# Substitutions in a minibinder against catabolite gene activator protein

The target is catabolite gene activator protein from Pseudomonadota.

Target sequence: MCKMLQIIQKLAPVSSREWERAEHLFHFRSYEDDGIIFSADDKPEEIHFLTQGIGRYFYIDSEGREKNKSLVQAGGAFASISTLVSGEASHFYTQAITPCQTAAINYRSLIMLSDENKNWALFLRRIYENLALKKERREAAFLMLSARQRYECFLAEFGEESRLIPLRQVAMYLGITDVSLSRIRKEMALI

Starting binder sequence: MMTMLEKIKKAERELVKALLENGASYEDVKYYLGAFFLAALPIVMAKADEGSEEVSEALDYILHP

Structure prediction before any mutation:
């Protein structure tokens, strides 16, 4: 069973036959580490489902500094929802951190599937719900947890794959400096 | 005049303030923020067919942390 169908079936009961009829709408792509999936100011019309690897959303602030918005594991996705809904240019970049494989579908094609098939409609709904729930987890962590506790949450979330993410990227994701992350890691190793 | 995003952020801040003032745990805050965003999403999506910039920034806030 292909990785994209496995991801779909975690969210909605799309059958293998339903997948076979829609499979031609999906474009399978590979990215090297550091490869850009889409850039700020692009108008990406696809949702890019991550099937293997790790990537990130980031933006460049008014002072020219990179800030990580999100880290993405397999099962997650890259999209600019404001582009898909209103045609506005993307305000952020999406990039492979490790080598990645993606399955991309034009958003209008996914809407057409959802209009014609209740299982695809459920899939689309659950994508949106999962994105909204990711928001709450990050917000609560920043409000209530220390930097060390956020790092512990990161390790739990990413599991063994946490070792594949450069520490600079982790520090940016946690909203702390490289020096602060180094201290936290040293403290945890000595305890 | 407050934008849709400003209204959502204000409501979110008031919710968090009330939770913390009543001694909410991390798990409680996580639970109630999840409920808040899940309730906000269909409201924003119902206006999405209008295609306004106001709707777009609210969607980005909810969906792209």
């Amino acid at each position: 069973m292909c990785k994209m169908l496995q991801i779909i079936q975690k969210l909605a009961p799309v059958s293998s036959r339903e997948w076979e009829r829609a499979e031609h709408l999906f474009h399978f792509r590979s990215y090297e580490d550091d490869g850009i999936i889409f850039s700020a100011d692009d108008k990406p019309e696809e949702i890019h489902f991550l099937t293997q690897g790790i990537g990130r959303y980031f933006y460049i602030d008014s002072e020219g500094r990179e800030k990580n918005k999100s880290l993405v594991q397999a099962g997650g996705a890259f999209a600019s929802i404001s582009t898909l809904v209103s045609g506005e240019a993307s305000h952020f970049y999406t990039q492979a951190i490790t080598p990645c494989q993606t399955a991309a579908i034009n958003y209008r094609s996914l809407i057409m599937l959802s209009d014609e098939n209740k299982n695809w409609a459920l899939f689309l709904r659950r994508i949106y719900e999962n994105l909204a729930l990711k928001k709450e987890r990050r917000e609560a962590a920043f409000l209530m947890l220390s930097a060390r506790q956020r790092y512990e949450c990161f390790l739990a979330e990413f599991g063994e794959e946490s070792r594949l993410i450069p520490l600079r990227q982790v520090a940016m994701y946690l909203g702390i400096t490289d020096v602060s992350l180094s201290r936290i890691r040293k403290e945890m190793a000595l305890i | 005049m407050m934008t849709m995003l400003e209204k959502i952020k204000k409501a979110e801040r008031e919710l968090v303030k009330a939770l913390l003032e009543n001694g909410a745990s991390y798990e409680d805050v996580k639970y109630y923020l999840g409920a808040f965003f899940l309730a906000a999403l269909p409201i924003v999506m119902a206006k999405a067919d209008e295609g306004s910039e106001e709707v777009s920034e609210a969607l980005d806030y909810i969906l792209h942390p």

All structures and binding outcomes here are computed predictions, not laboratory measurements.

## E12N and E53Q

Problem: Binder E12, in helix 1, lies near the similarly charged target E139, while E53, in helix 3, has no stable contact. What happens when E12N and E53Q remove both charges?

Solution: The pair is predicted to be strongly deleterious and is dropped. The candidate has no reliable binding position, which the contacts do not explain.

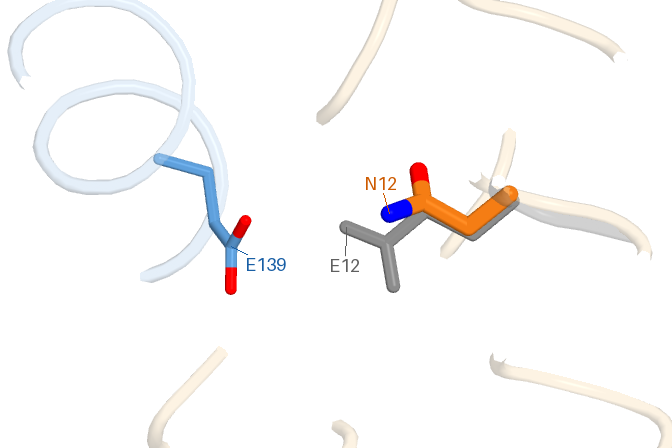
E12N overlaid on the earlier pose near target E139, with the old side chain gray, the new one orange and target residues blue. Dashes in these pictures mark polar contacts in a single prediction; some don't hold up in repeat predictions, and the text doesn't count them.

## G34Q and P65K

Problem: Binder G34, in helix 2, grazes target L133 and E136, and the terminal P65 rests on target K135. How do G34Q and P65K fare?

Solution: They are predicted to impair binding severely, so the starting design stays. No convincing complex emerges. Repulsion between the new lysine and target K135 is a possible cause.

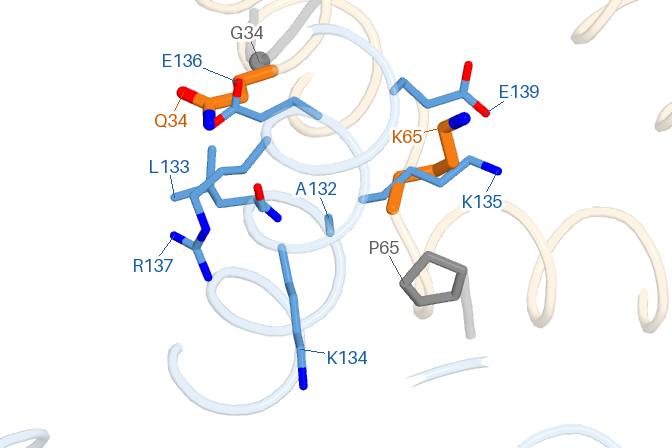
P65K and G34Q overlaid on the earlier pose, near target L133, K135 and E136.

## Y26R and L38E

Problem: In binder helix 2, Y26 covers target A140, A141, M144 and L145, while L38 meets target E129 and L133. What follows from Y26R and L38E?

Solution: This candidate is a far poorer predicted binder and is discarded. Its placement is uncertain, plausibly because charged groups replace side chains that covered largely nonpolar surface.

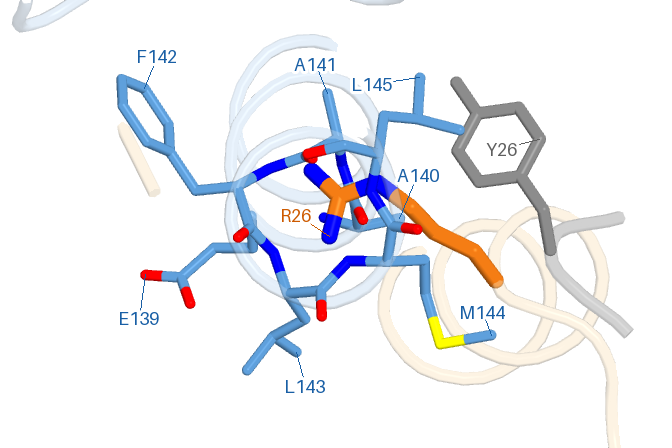
Y26R overlaid on the earlier pose, near target A140, M144 and L145.

## A24S and G34S

Problem: Binder A24, in a loop, brushes target M144, and G34 skims target L133 and E136. What do the hydroxyls of A24S and G34S do?

Solution: Together they are predicted to be very harmful, and neither is kept. The binder finds no dependable position, a result such faint contacts cannot explain.

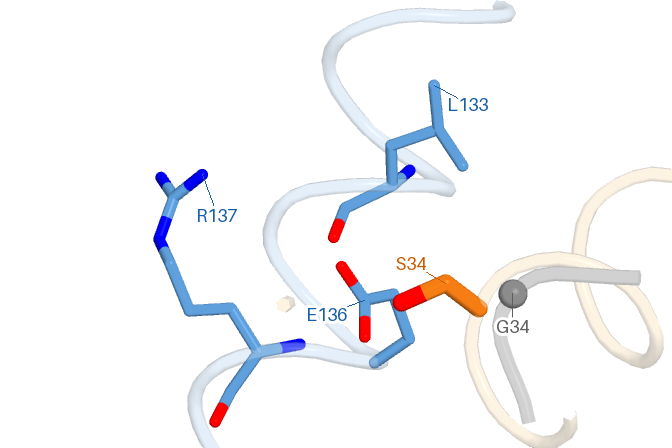
G34S overlaid on the earlier pose, near target L133, E136 and R137.

## E53K and H64Q

Problem: Binder E53 has no lasting partner. H64, in the binder's tail, lies against target I81 and F92, hydrogen-bonds to the backbone of target A79 and I81, and bonds through its own backbone to target K69. What comes of E53K and H64Q?

Solution: The pair is predicted to be beneficial, giving a new best design so far. K53 meets target E88, and Q64 retains the histidine's contacts except the K69 bond. Binder L41 also gains target E129, and P65 gains target Y57. A positive charge probably suits E88, though neither substitution can be credited alone.

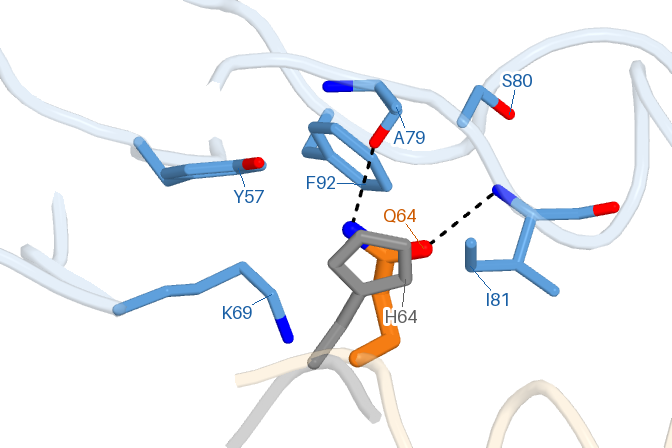
H64Q with target K69, A79, I81 and F92.

## A24R and L63D

Problem: Binder A24 lightly contacts target M144, while L63, in helix 3, nestles among target I81, Y128, L131 and A132. How do A24R and L63D affect the design?

Solution: They are predicted to impair binding greatly and are rejected. No reliable complex forms in the prediction. Burying aspartate in a hydrophobic pocket is the likelier cause, since a charge loses its water there without gaining a partner.

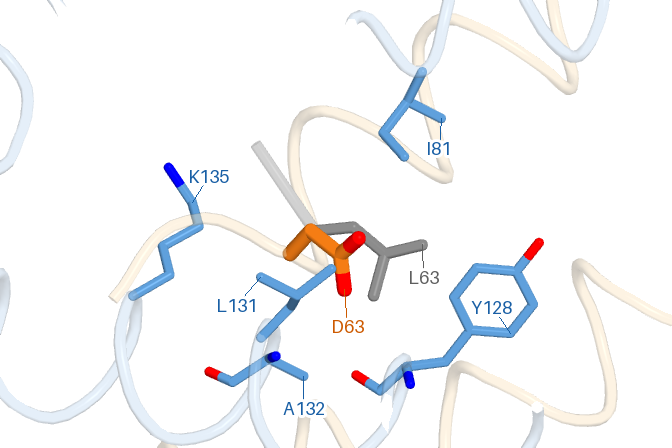
L63D overlaid on the earlier pose, among target I81, Y128, L131 and A132.

## Y26S and D60L

Problem: Binder Y26 covers the patch around target M144, and D60, in helix 3, just reaches target I81 and S82. What is the effect of Y26S and D60L?

Solution: The result is a much poorer predicted binder, which is set aside. Its position is unresolved. Serine is probably too small to replace the ring, and leucine cannot hydrogen-bond to target S82 through its side chain.

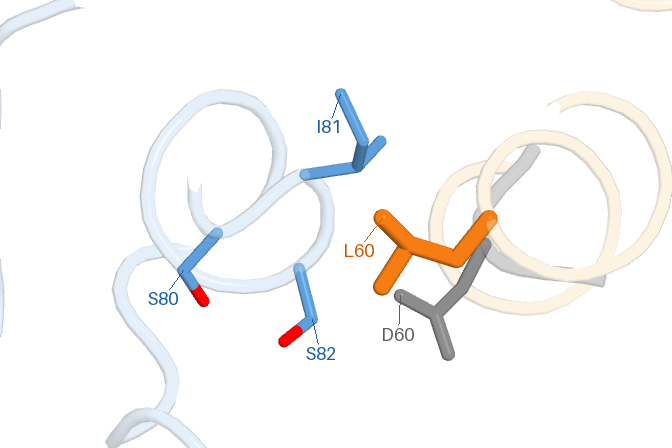
D60L overlaid on the earlier pose, near target S80, I81 and S82.

## Y31T and L33N

Problem: In binder helix 2, Y31 grazes target E136, and L33 presses against target E136 and A140. Where do Y31T and L33N lead?

Solution: Predicted to be highly deleterious, the pair is dropped. The binder cannot be placed reliably, perhaps because polar asparagine is a poor replacement for leucine against target A140.

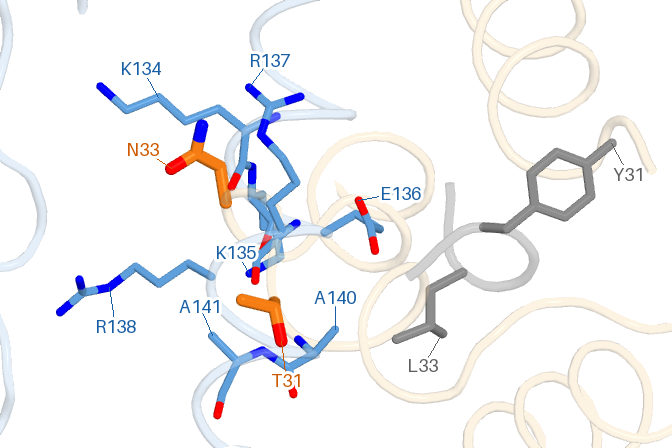
L33N and Y31T overlaid on the earlier pose, near target E136 and A140.

## K30R and S56A

Problem: Binder K30, in helix 2, lies along target E136, R137 and A140. S56, in helix 3, touches target V85 and hydrogen-bonds to target S86. How do K30R and S56A fare?

Solution: They are predicted to improve binding and join E53K and H64Q. R30 keeps the lysine's neighbours and forms a salt bridge with target E136, despite the positive R137 nearby. A56 rests on target S82, and binder Y61 gains a hydrogen bond to target E139. These gains may together outweigh the lost serine bond.

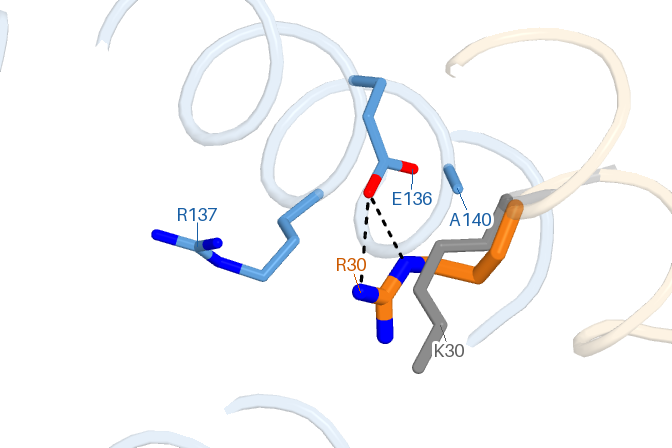
K30R with target E136, R137 and A140.

## A24D and P65D

Problem: Binder A24 skims target M144. P65 now sits against target S70, its backbone hydrogen-bonded to target K69. What do A24D and P65D bring?

Solution: The substitutions are predicted to be very harmful and are not kept. The complex is uncertain. Losing proline's rigidity may loosen the tail, or a charge may be unwelcome beside target M144.

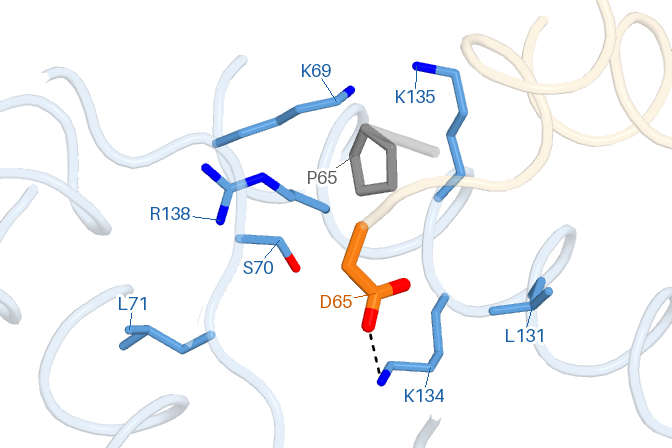
P65D with target K69, S70 and K135.

## Y26R and V29Y

Problem: Binder Y26 and V29, in helix 2, share target A140 and M144, and Y26 also reaches target L145. What happens with Y26R and V29Y?

Solution: This is a far poorer predicted binder, so the best design so far stands. No trustworthy arrangement appears. Arginine again brings charge to a nonpolar patch, and tyrosine may overfill the valine's space.

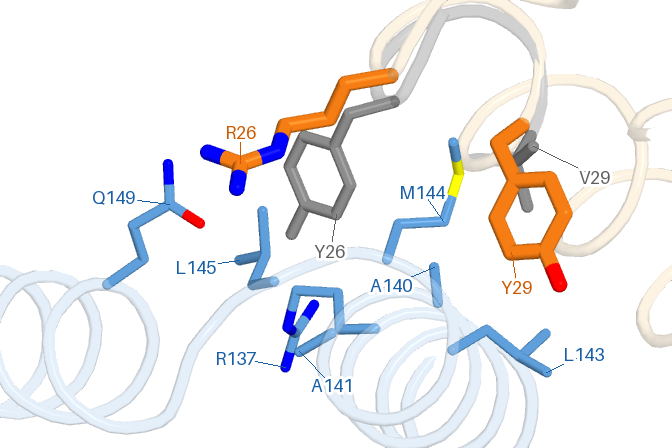
V29Y and Y26R overlaid on the earlier pose, near target A140, M144 and L145.

## R30A and K53R

Problem: Binder R30 forms a salt bridge with target E136 and touches target R137 and A140, while K53 meets target E88. What results from R30A and K53R?

Solution: The pair is predicted to impair binding sharply and is discarded. The binder has no settled position. Since K53R preserves charge, losing the reach and salt bridge of R30 seems the likelier cause.

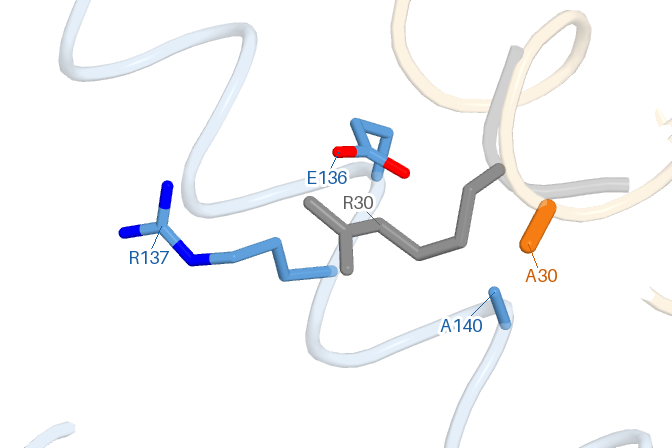
R30A overlaid on the earlier pose, near target E136, R137 and A140.

## P42S and I43E

Problem: Binder P42 and I43, in helix 2, make no consistent contact with the target. How do P42S and I43E fare?

Solution: They are predicted to be helpful and are carried forward. Neither new residue engages the target steadily. Binder L33 regains target E136, while L20 loses target M144 and P65 loses its bond to target K69. The contacts do not explain the gain. Removing proline may steady the helix, and glutamate may suit an exposed position.

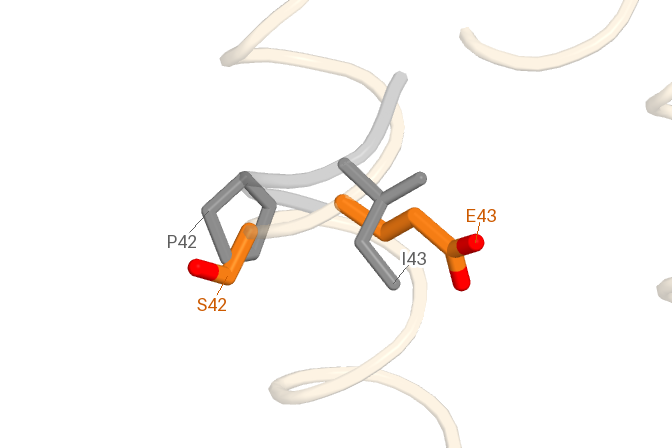
P42S and I43E, with no target residue close enough to draw.

## I62D and L63F

Problem: In binder helix 3, I62 rests on target A132, and L63 fills the pocket of target I81, Y128, L131 and A132. What follows from I62D and L63F?

Solution: The combination is predicted to be severely deleterious and is rejected. It gives no dependable complex. Aspartate probably suits the nonpolar A132 poorly, and phenylalanine may be too bulky for the pocket.

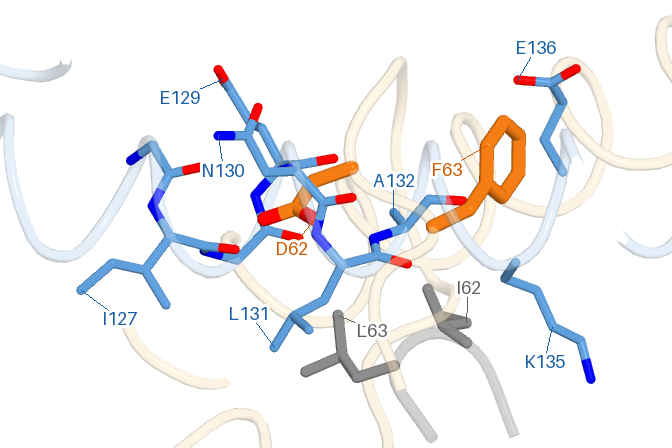
I62D and L63F overlaid on the earlier pose, near target Y128, L131 and A132.

## V16E and S52N

Problem: Binder V16, in helix 1, leans on target L143, and S52, in a loop, brushes target S86. What do V16E and S52N do?

Solution: They make a much poorer predicted binder and are dropped. Neither new residue holds a target contact. Binder Y61 loses its bond to target E139, and target I81 loses both its packing with binder L63 and its bond to Q64. A charge beside target L143 may shift the whole binder.

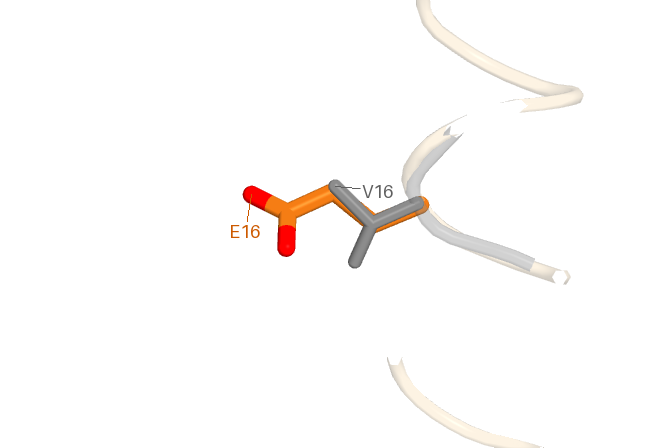
V16E with the old binder overlaid on the new pose and no target residue close enough to draw.

## S25R and G34Q

Problem: Binder S25, in a loop, grazes target M144, and G34 just reaches target L133 and E136. What comes of S25R and G34Q?

Solution: The pair is predicted to be roughly neutral, leaving the best design so far unchanged. R25 remains marginal, Q34 settles against target L133 and E136, and binder P65 recovers its bond to target K69. Glutamine apparently fits here, which points to P65K in the earlier G34Q candidate, although the surrounding design has since changed.

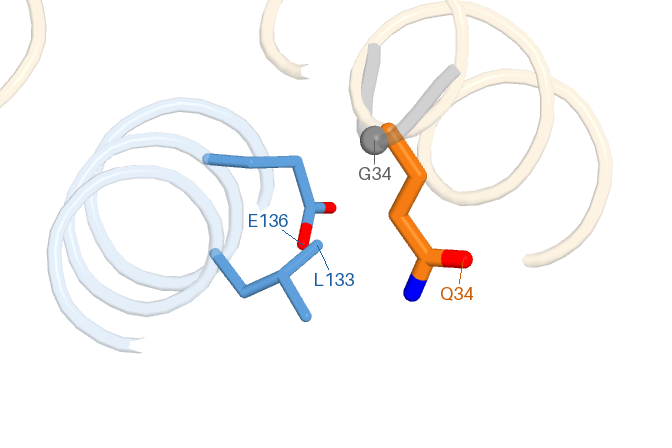
G34Q with target L133 and E136.

## G34N and Y61N

Problem: Binder G34 skims target L133 and E136. Y61, in helix 3, lies against target K135, bonds to it through the backbone, and hydrogen-bonds to target E139. How do G34N and Y61N affect the design?

Solution: They are predicted to be very harmful, and neither is adopted. The binding position is unclear. With glutamine tolerated at binder position 34, suspicion falls on Y61N, probably too short to span target K135 and E139.

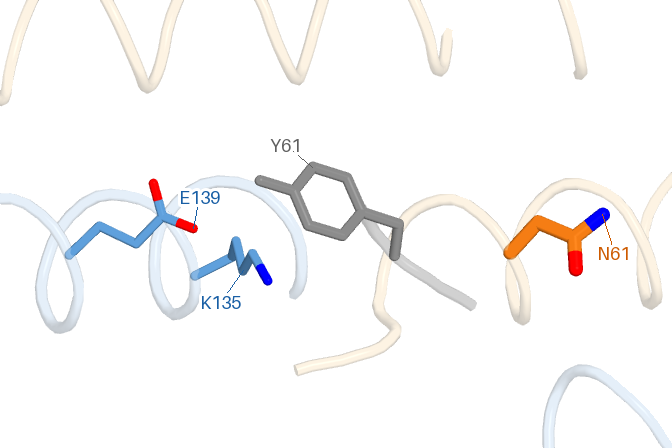
Y61N overlaid on the earlier pose, near target K135 and E139.

## L38V and L41R

Problem: In binder helix 2, L38 contacts target E129 and L133, and L41 contacts target Y128 and E129. What is the effect of L38V and L41R?

Solution: The pair is predicted to impair binding greatly and is discarded. No reliable placement emerges. Arginine could in principle pair with target E129, but losing the fit of both leucines probably matters more.

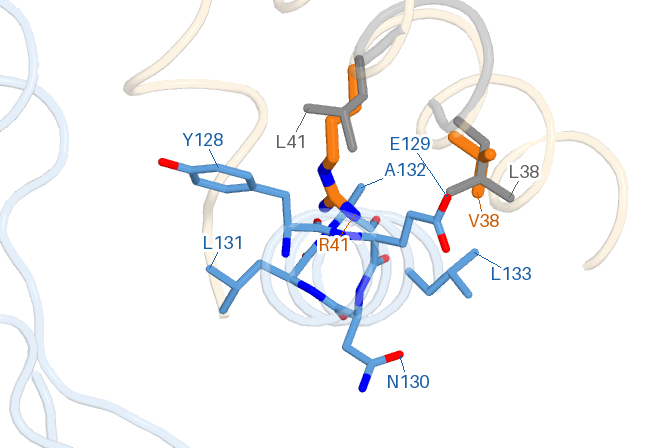
L38V and L41R overlaid on the earlier pose, near target Y128, E129 and L133.

## The resulting design

The overall best sequence: MMTMLEKIKKAERELVKALLENGASYEDVRYYLGAFFLAALSEVMAKADEGSKEVAEALDYILQP

It carries K30R, P42S, I43E, E53K, S56A and H64Q. It is a far better predicted binder than the starting design, with a confidently modelled interface.

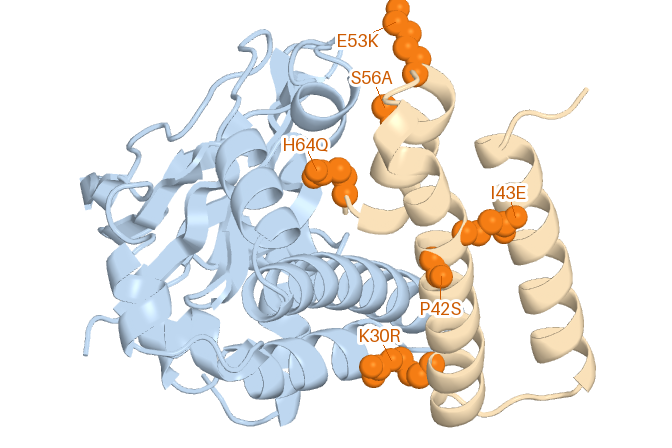
The whole final complex, with the target pale blue, the binder pale orange and side chains that differ from the start as orange spheres.

## What this target wants from a binder

The predictions favor hydrophobic coverage of the target from Y128 to L145. Binder V16, Y26 and V29 cover the patch around target L143 and M144, while binder L33, F37, L38, L41 and M45 follow the helix toward target Y128. Binder I62 and L63 supply aliphatic side chains around target A132.

Polar contacts complete the favored interface: arginine at binder position 30 for target E136, aspartate at 60 for target S82, tyrosine at 61 for target K135 and E139, and glutamine at 64 for the backbone of target I81. The favored design also has lysine at 53, a small alanine at 56, proline at 65, and polar residues at 42 and 43, away from the target.

Because substitutions come in pairs, individual effects remain inferences. Still, the predictions argue against putting charged or small polar residues at the hydrophobic contacts, enlarging binder V29 or L63, shortening R30 or Y61, and replacing P65. They also suggest caution at binder E12 and A24, where even mild substitutions accompany large, unexplained losses in predicted binding.